The target is an autophagy-related protein from Pentapetalae.

Target sequence: MQVIVEKAERSDIPDIDKKKYLVPADLTVGQFVYVVRKRIKLSAEKAIFVFVKNTLPPTAALMSAIYEENKDEDGFLYMTYSGENTFGSPSLQA

Starting nanobody, numbered sequentially along the chain: QVQLVESGGGLVQAGDSLRLSCAASGRTSSIYGMAWFRQAPGKEREFVAAISWSSGSTYYADSVRGRFTISKDNAKNTVNLRMNSLKSEDTAIYYCAATDEDFSGGASFEDLYDYWGQGTQVTVSS

In silico complex, binder last:
């Protein structure tokens, strides 16, 4: 599955150095958030939120399920990361 | 803070067996999973096998399932890859990798791995 991760507009969170990922079917959302967090070198006390179509997916969900439900016509799943949760708290993301 | 050193590579003939070892040193108590990846000339690095340190669960790429066996030795902080029925397609540099993240799946995802060895060459001649 191909996934593109982009920073939300006007977020002060660091830029990511790799935006395009080939993700295995059995990776969870939580594992993927861990990878995104690590690539932006976010300090442990700071929050990150990773959205699909402006919604926070559950961390226990499989990336394959998110992909099938939300992939674009071009075959990519687009995700956005931010240091801010515009709806408050699904606190289950890291 | 974790260093990984691979050993056991070499030149063998098709059909032979070979055993790779990866020794971990440093802050090894933080390691939750270890894996082998390989990279053939002109190709992208690909997943071979992984083992969870806590559960002992193993994961294999389809291309090696049934031929390769990954195992761990907690007393020596080592992970081994026994490679049987080697084919010319197995020719590659084999890299050991380790991660602080416990596996629940996703073991083939290269970006999960925090620490990497320098690689050991395996060459399989026909």
């Amino acid at each position: 599955m191909q996934v593109i991760v982009e920073k939300a507009e006007r977020s002060d969170i660091p830029d990511i150095d790799k935006k395009k990922y080939l993700v295995p079917a059995d990776l969870t959302v939580g594992q993927f958030v861990y990878v995104v967090r690590k690539r932006i070198k976010l300090s442990a006390e700071k929050a990150i939120f990773v959205f699909v179509k402006n919604t926070l997916p559950p961390t226990a969900a499989l990336m394959s399920a998110i992909y099938e439900e939300n992939k674009d016509e071009d075959g990519f799943l687009y995700m956005t990361y931010s240091g801010e949760n515009t709806f408050g708290s699904p606190s289950l993301q890291a | 803070q974790v260093q990984l050193v691979e050993s056991g590579g070499g030149l063998v003939q098709a059909g032979d067996s070979l055993r790779l070892s990866c020794a971990a040193s440093g802050r090894t108590s933080s390691i939750y999973g270890m894996a082998w990846f390989r990279q053939a000339p002109g190709k992208e690095r690909e997943f071979v096998a992984a083992i969870s340190w806590s559960s002992g669960s193993t994961y294999y790429a389809d291309s090696v399932r049934g031929r390769f066996t990954i195992s761990k030795d907690n007393a020596k902080n080592t992970v081994n890859l026994r490679m049987n029925s080697l084919k010319s397609e197995d020719t590659a540099i084999y890299y050991c990798a380790a991660t602080d993240e416990d596996f629940s799946g996703g073991a083939s995802f290269e970006d999960l791995y925090d620490y990497w060895g320098q690689g050991t060459q395996v060459t399989v001649s026909s």

All structures and binding effects described here are computed, not measured.

## Mutant 1: G106F

Binder G106, in the CDR3 loop, hydrogen-bonds through its backbone to target loop residue D26. Following G106F, the complex is predicted to be less stable. The phenylalanine lies against target L27, Q31 and Y34, but the D26 bonds disappear, as does the bond from binder G105 to target Q31. New contacts here and elsewhere apparently cannot make up for the lost backbone pairing.

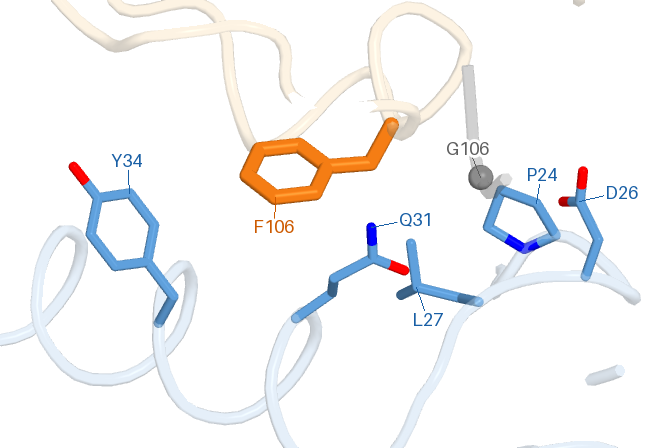
G106F near target P24, D26, L27, Q31 and Y34, with the old side chain gray, the new one orange and target residues blue. Throughout, dashed lines are the polar contacts of just the one model drawn; the text follows the consensus of the predictions, so the two can differ.

## Mutant 2: G106N

A small polar side chain replaces the same D26-bonded glycine. G106N is expected to weaken binding greatly. No reliable bound arrangement emerges, which suggests that polarity does not substitute for glycine's compactness and flexibility.

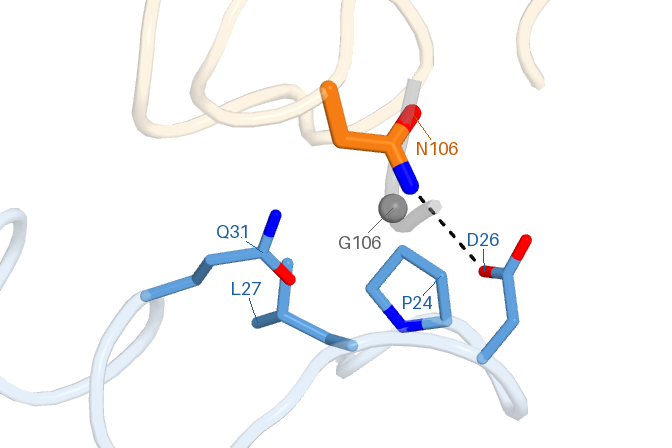
G106N with target P24, D26, L27 and Q31.

## Mutant 3: G106Q

Glutamine places a longer amide at the binder position facing target D26. Once G106Q is made, the binder is predicted to grip the target more loosely than the incumbent, still the starting design. Its placement is uncertain, so no new contacts can be assigned.

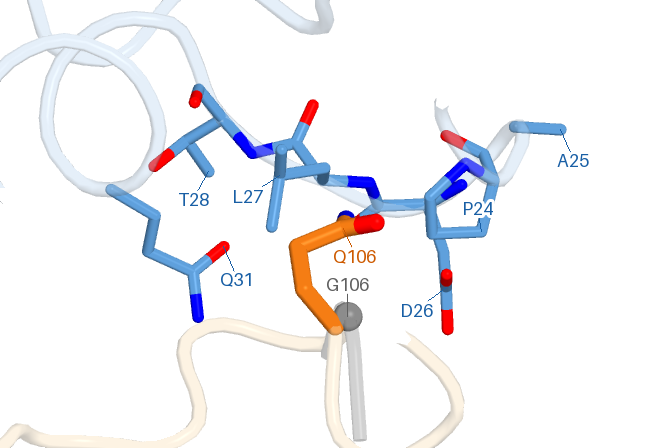
G106Q, overlaid on the earlier design's pose, with target P24 to T28 and Q31.

## Mutant 4: Y113K

Binder Y113, also in CDR3, only grazes target K38. Bearing the Y113K replacement, the binder is modelled as binding far less strongly, and its position on the target is unresolved. So slight a contact does not explain the loss. The tyrosine may support the loop, or the added positive charge may be unwelcome near target K18 and K38.

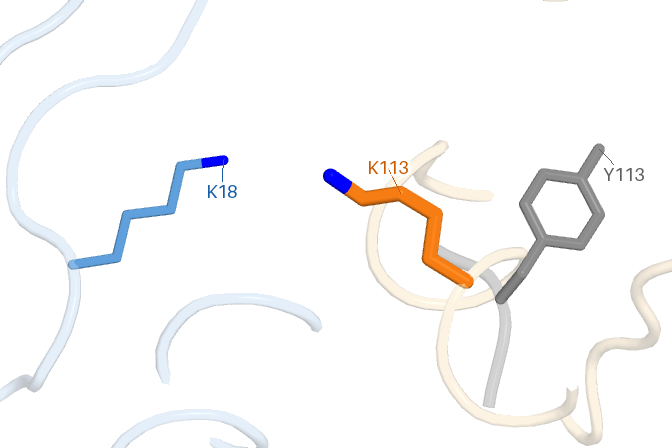
Y113K, overlaid on the earlier design's pose, with target K18.

## Mutant 5: L112N

Binder L112 rests on V35 of the target helix and makes a backbone hydrogen bond to target K38. For L112N, the prediction is that binding holds. Asparagine keeps the bond and gives up the V35 contact, while binder E44, E101 and S104 gain contacts and G105, G106 and D114 lose some. These shifts may roughly cancel, and leucine is retained.

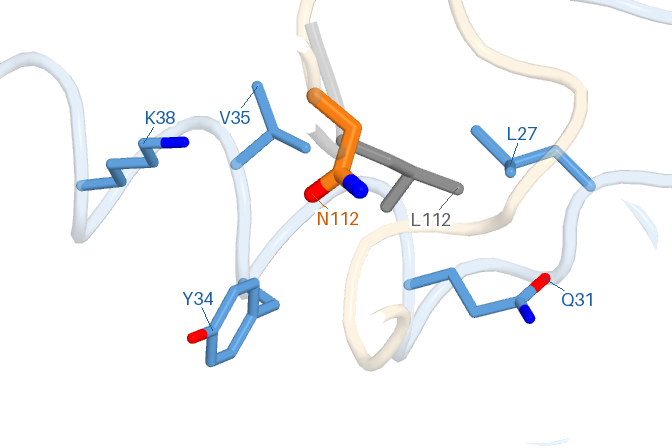
L112N with target L27, Q31, Y34, V35 and K38.

## Mutant 6: E101K

Binder E101, in CDR3, lies against Y34 of the target helix. The modelled interface after E101K is plausibly less stable. Lysine still touches Y34, so the contacts do not explain the decline, although a positive charge may suit this helix poorly given its K38 and R39.

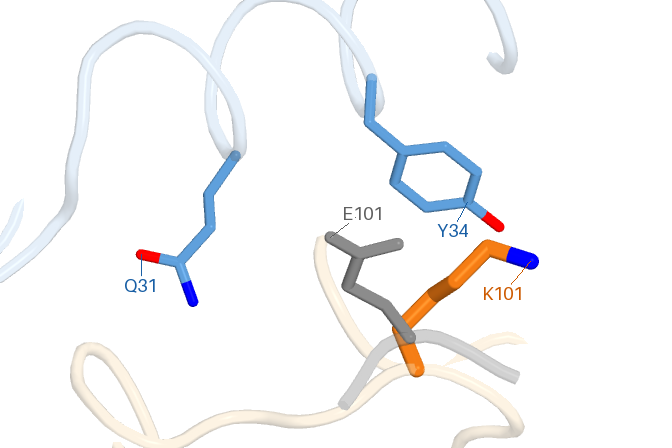
E101K with target Q31 and Y34.

## Mutant 7: G106H

An imidazole ring is introduced where binder G106 pairs with the backbone of target D26. Following G106H, the complex is computed to be less stable, with no dependable binding geometry. Aromatic and polar replacements alike fare worse, suggesting that this close approach needs a residue without a side chain.

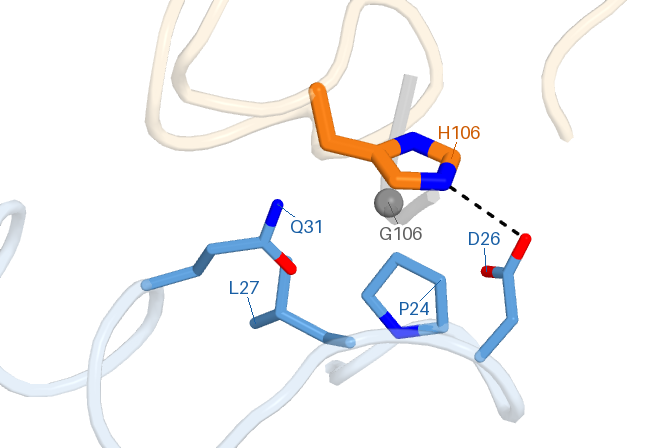
G106H with target P24, D26, L27 and Q31.

## Mutant 8: E101Y

Tyrosine replaces the binder glutamate that leans on target Y34. E101Y is expected to improve binding. The new residue keeps that contact, adds one with target Q31 and hydrogen-bonds to the backbone of target G30. A flat ring with a terminal hydroxyl probably fits this end of the helix better than a flexible charged chain. This mutant becomes the incumbent.

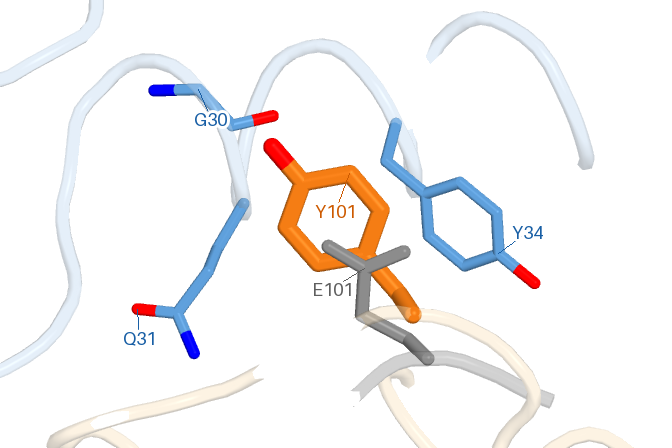
E101Y with target G30, Q31 and Y34.

## Mutant 9: F109G

Binder F109, in CDR3, occupies a hydrophobic site between strand and helix, formed by target Y21, V23, P24, L27, F32 and V35. Once F109G is made, the binder is predicted to hold the target far more loosely than the incumbent does. No trustworthy pose remains, as would follow if the ring anchors the interface.

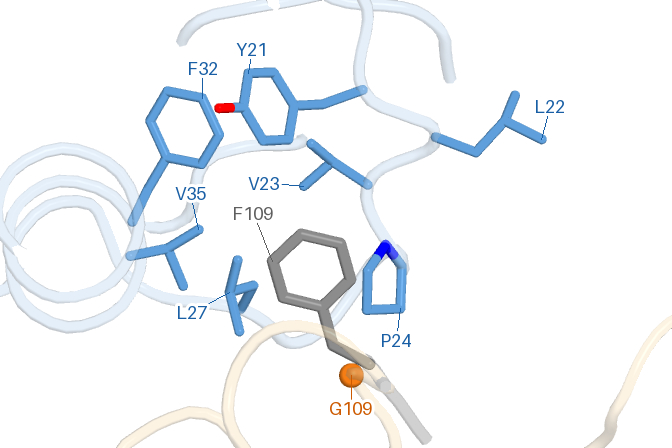
F109G with target Y21 to P24, L27, F32 and V35.

## Mutant 10: F109W

A larger aromatic residue replaces binder F109 in the same hydrophobic site. Bearing F109W, the binder is computed to bind much less strongly. Tryptophan touches the same residues and adds a hydrogen bond to the backbone of target L22, but binder D111 loses its salt bridge to target R39 and its backbone bond to K38. The site seems sized for phenylalanine, with extra bulk displacing the neighboring loop.

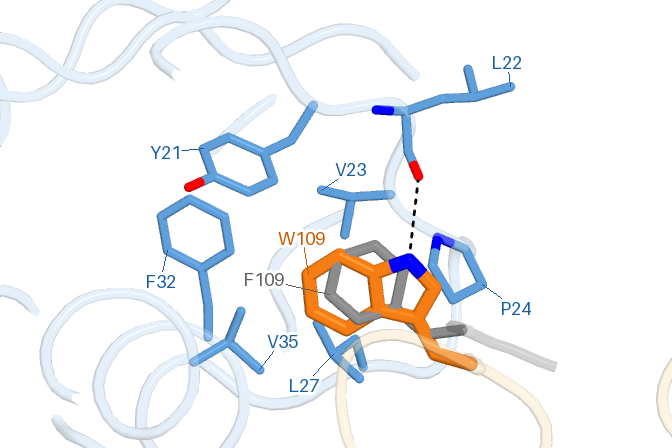
F109W with target Y21 to P24, L27, F32 and V35.

## Mutant 11: D102E

Binder D102, in CDR3, makes only marginal contact with target Q31. With D102E, predicted binding improves. The residue now hydrogen-bonds to Q31 through its backbone. Because the charge is unchanged, the benefit may come from a better loop conformation. The incumbent becomes E101Y/D102E.

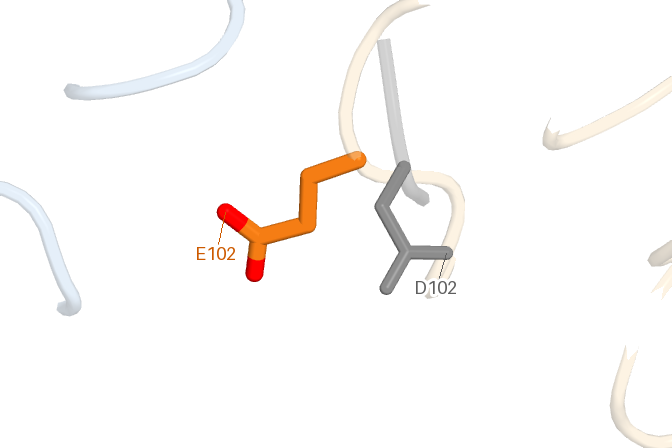
D102E, with no target residue near enough to be drawn.

## Mutant 12: L112F

In the incumbent, binder L112 sits against target Q31. The modelled interface after L112F is plausibly less stable. Phenylalanine also reaches target L27 and V35, but binder Y101 loses its hold on target G30, and G106 loses its backbone pairing with D26. Since the smaller asparagine was tolerated in the starting design, the likely problem is bulk that pushes neighbors out of place.

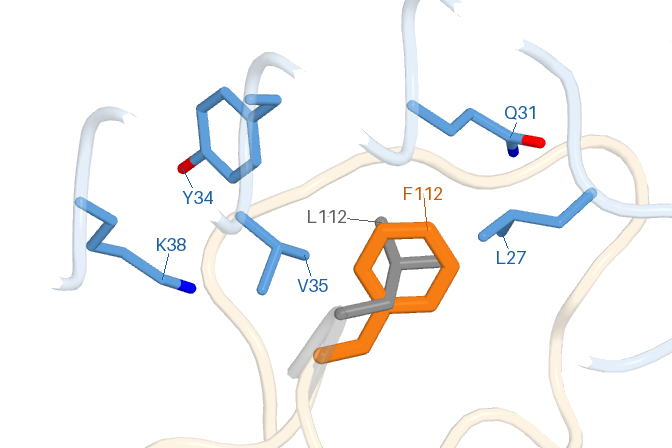
L112F with target L27, Q31, Y34, V35 and K38.

## Mutant 13: Y101W

Binder Y101 contacts target G30, Q31 and Y34 and hydrogen-bonds to the G30 backbone. Following Y101W, the complex is predicted to be much less stable. Tryptophan keeps Q31 and Y34 but no longer engages G30. Aromatic character alone thus seems insufficient, with tyrosine's shape and hydroxyl probably both contributing.

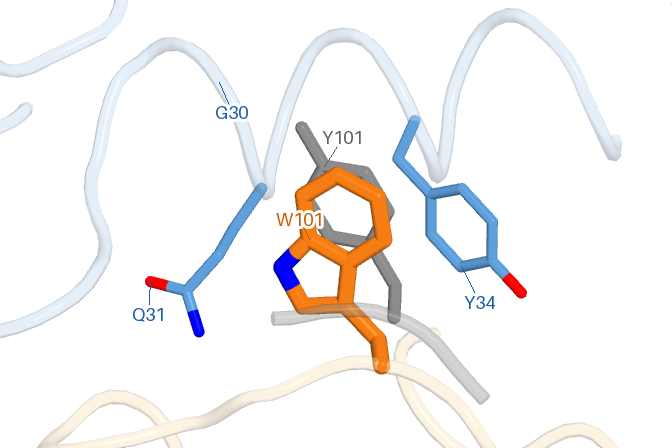
Y101W with target G30, Q31 and Y34.

## Mutant 14: S108Y

Binder S108, in CDR3, just brushes target P24. S108Y is expected to weaken binding sharply. The tyrosine settles against P24, while binder G106 loses its backbone pairing with target D26. As with L112F, a large ring appears to gain local contact at the expense of the loop's fit.

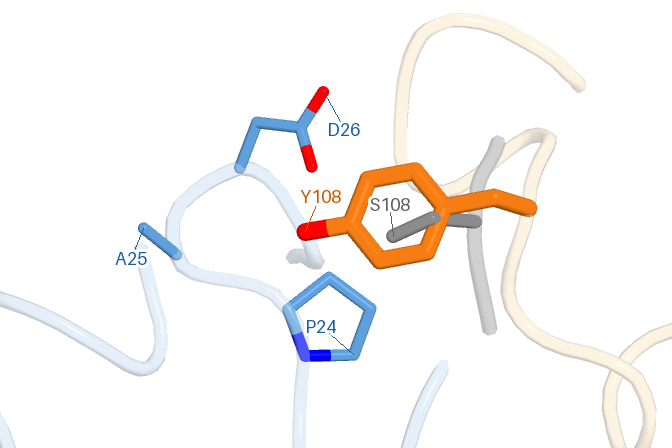
S108Y with target P24, A25 and D26.

## Mutant 15: D100L

Binder D100, in CDR3, hydrogen-bonds to target Y34. Once D100L is made, the binder is predicted to grip the target more tightly than the incumbent does. Leucine hardly touches Y34, but binder L112 regains its backbone bond to target K38 and D114 rests against that lysine, while D111 loses contact with target Y21. The gain is probably indirect, arising from how the loop settles. The incumbent becomes D100L/E101Y/D102E.

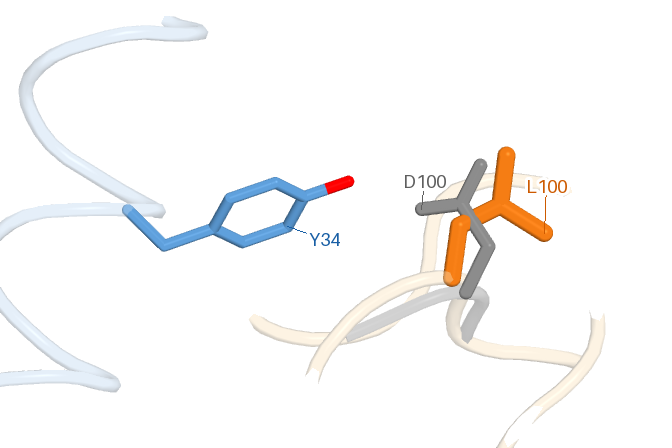
D100L with target Y34.

## Mutant 16: T99V

Binder T99, at the start of CDR3, has only a glancing contact with target Y34. Bearing T99V, the binder binds with essentially unchanged predicted strength. The similarly sized valine makes no consistent target contact. Binder D111 recovers target Y21 while Y101 loses its bond to G30, changes that may offset each other. Threonine is retained.

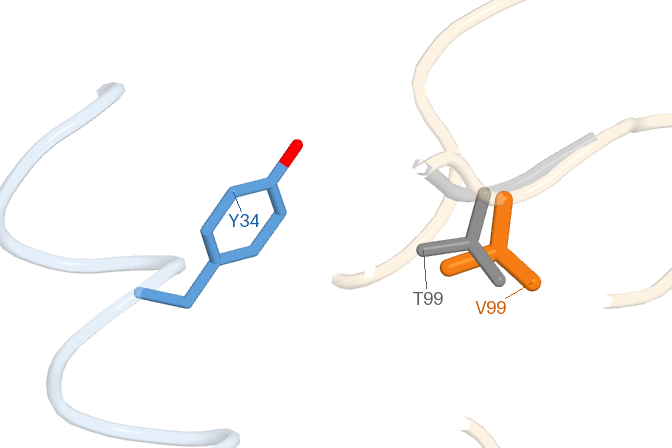
T99V with target Y34.

## Final design and target preferences

The best design is D100L/E101Y/D102E. It is predicted to bind far better than the starting nanobody, through a confidently modelled interface.

Final sequence: QVQLVESGGGLVQAGDSLRLSCAASGRTSSIYGMAWFRQAPGKEREFVAAISWSSGSTYYADSVRGRFTISKDNAKNTVNLRMNSLKSEDTAIYYCAATLYEFSGGASFEDLYDYWGQGTQVTVSS

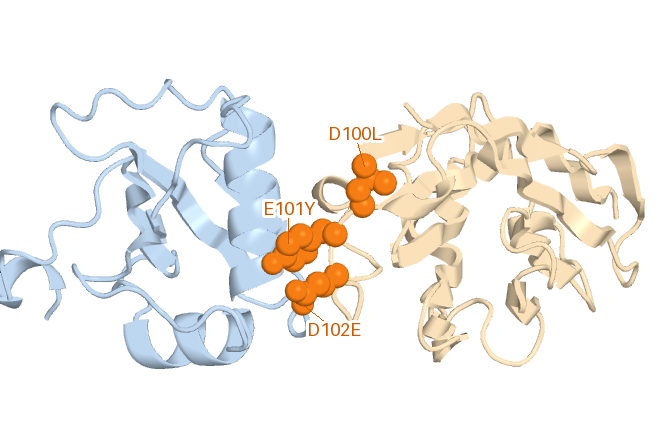
The final complex, with the target pale blue, the binder pale orange and the side chains that differ from the start as orange spheres.

The predictions favor a CDR3 that places phenylalanine at binder position 109, in the hydrophobic site lined by target Y21, V23, P24, L27, F32 and V35. They favor glycine at 106, pairing with the backbone of target D26, and tyrosine at 101, against target G30, Q31 and Y34. Glutamate at 102 and leucine at 100 are preferred to aspartate, probably through loop shape. Acidic binder D111 pairs with target K18 and R39, and D114 with K38, although neither was replaced to test its contribution.

The predictions disfavor glycine or tryptophan at binder position 109, every side chain tried at 106, tyrosine at 108, phenylalanine at 112, tryptophan at 101, and lysine at 101 or 113. Added contact appears worth little on this target when it disturbs the loop's backbone hydrogen bonds and salt bridges.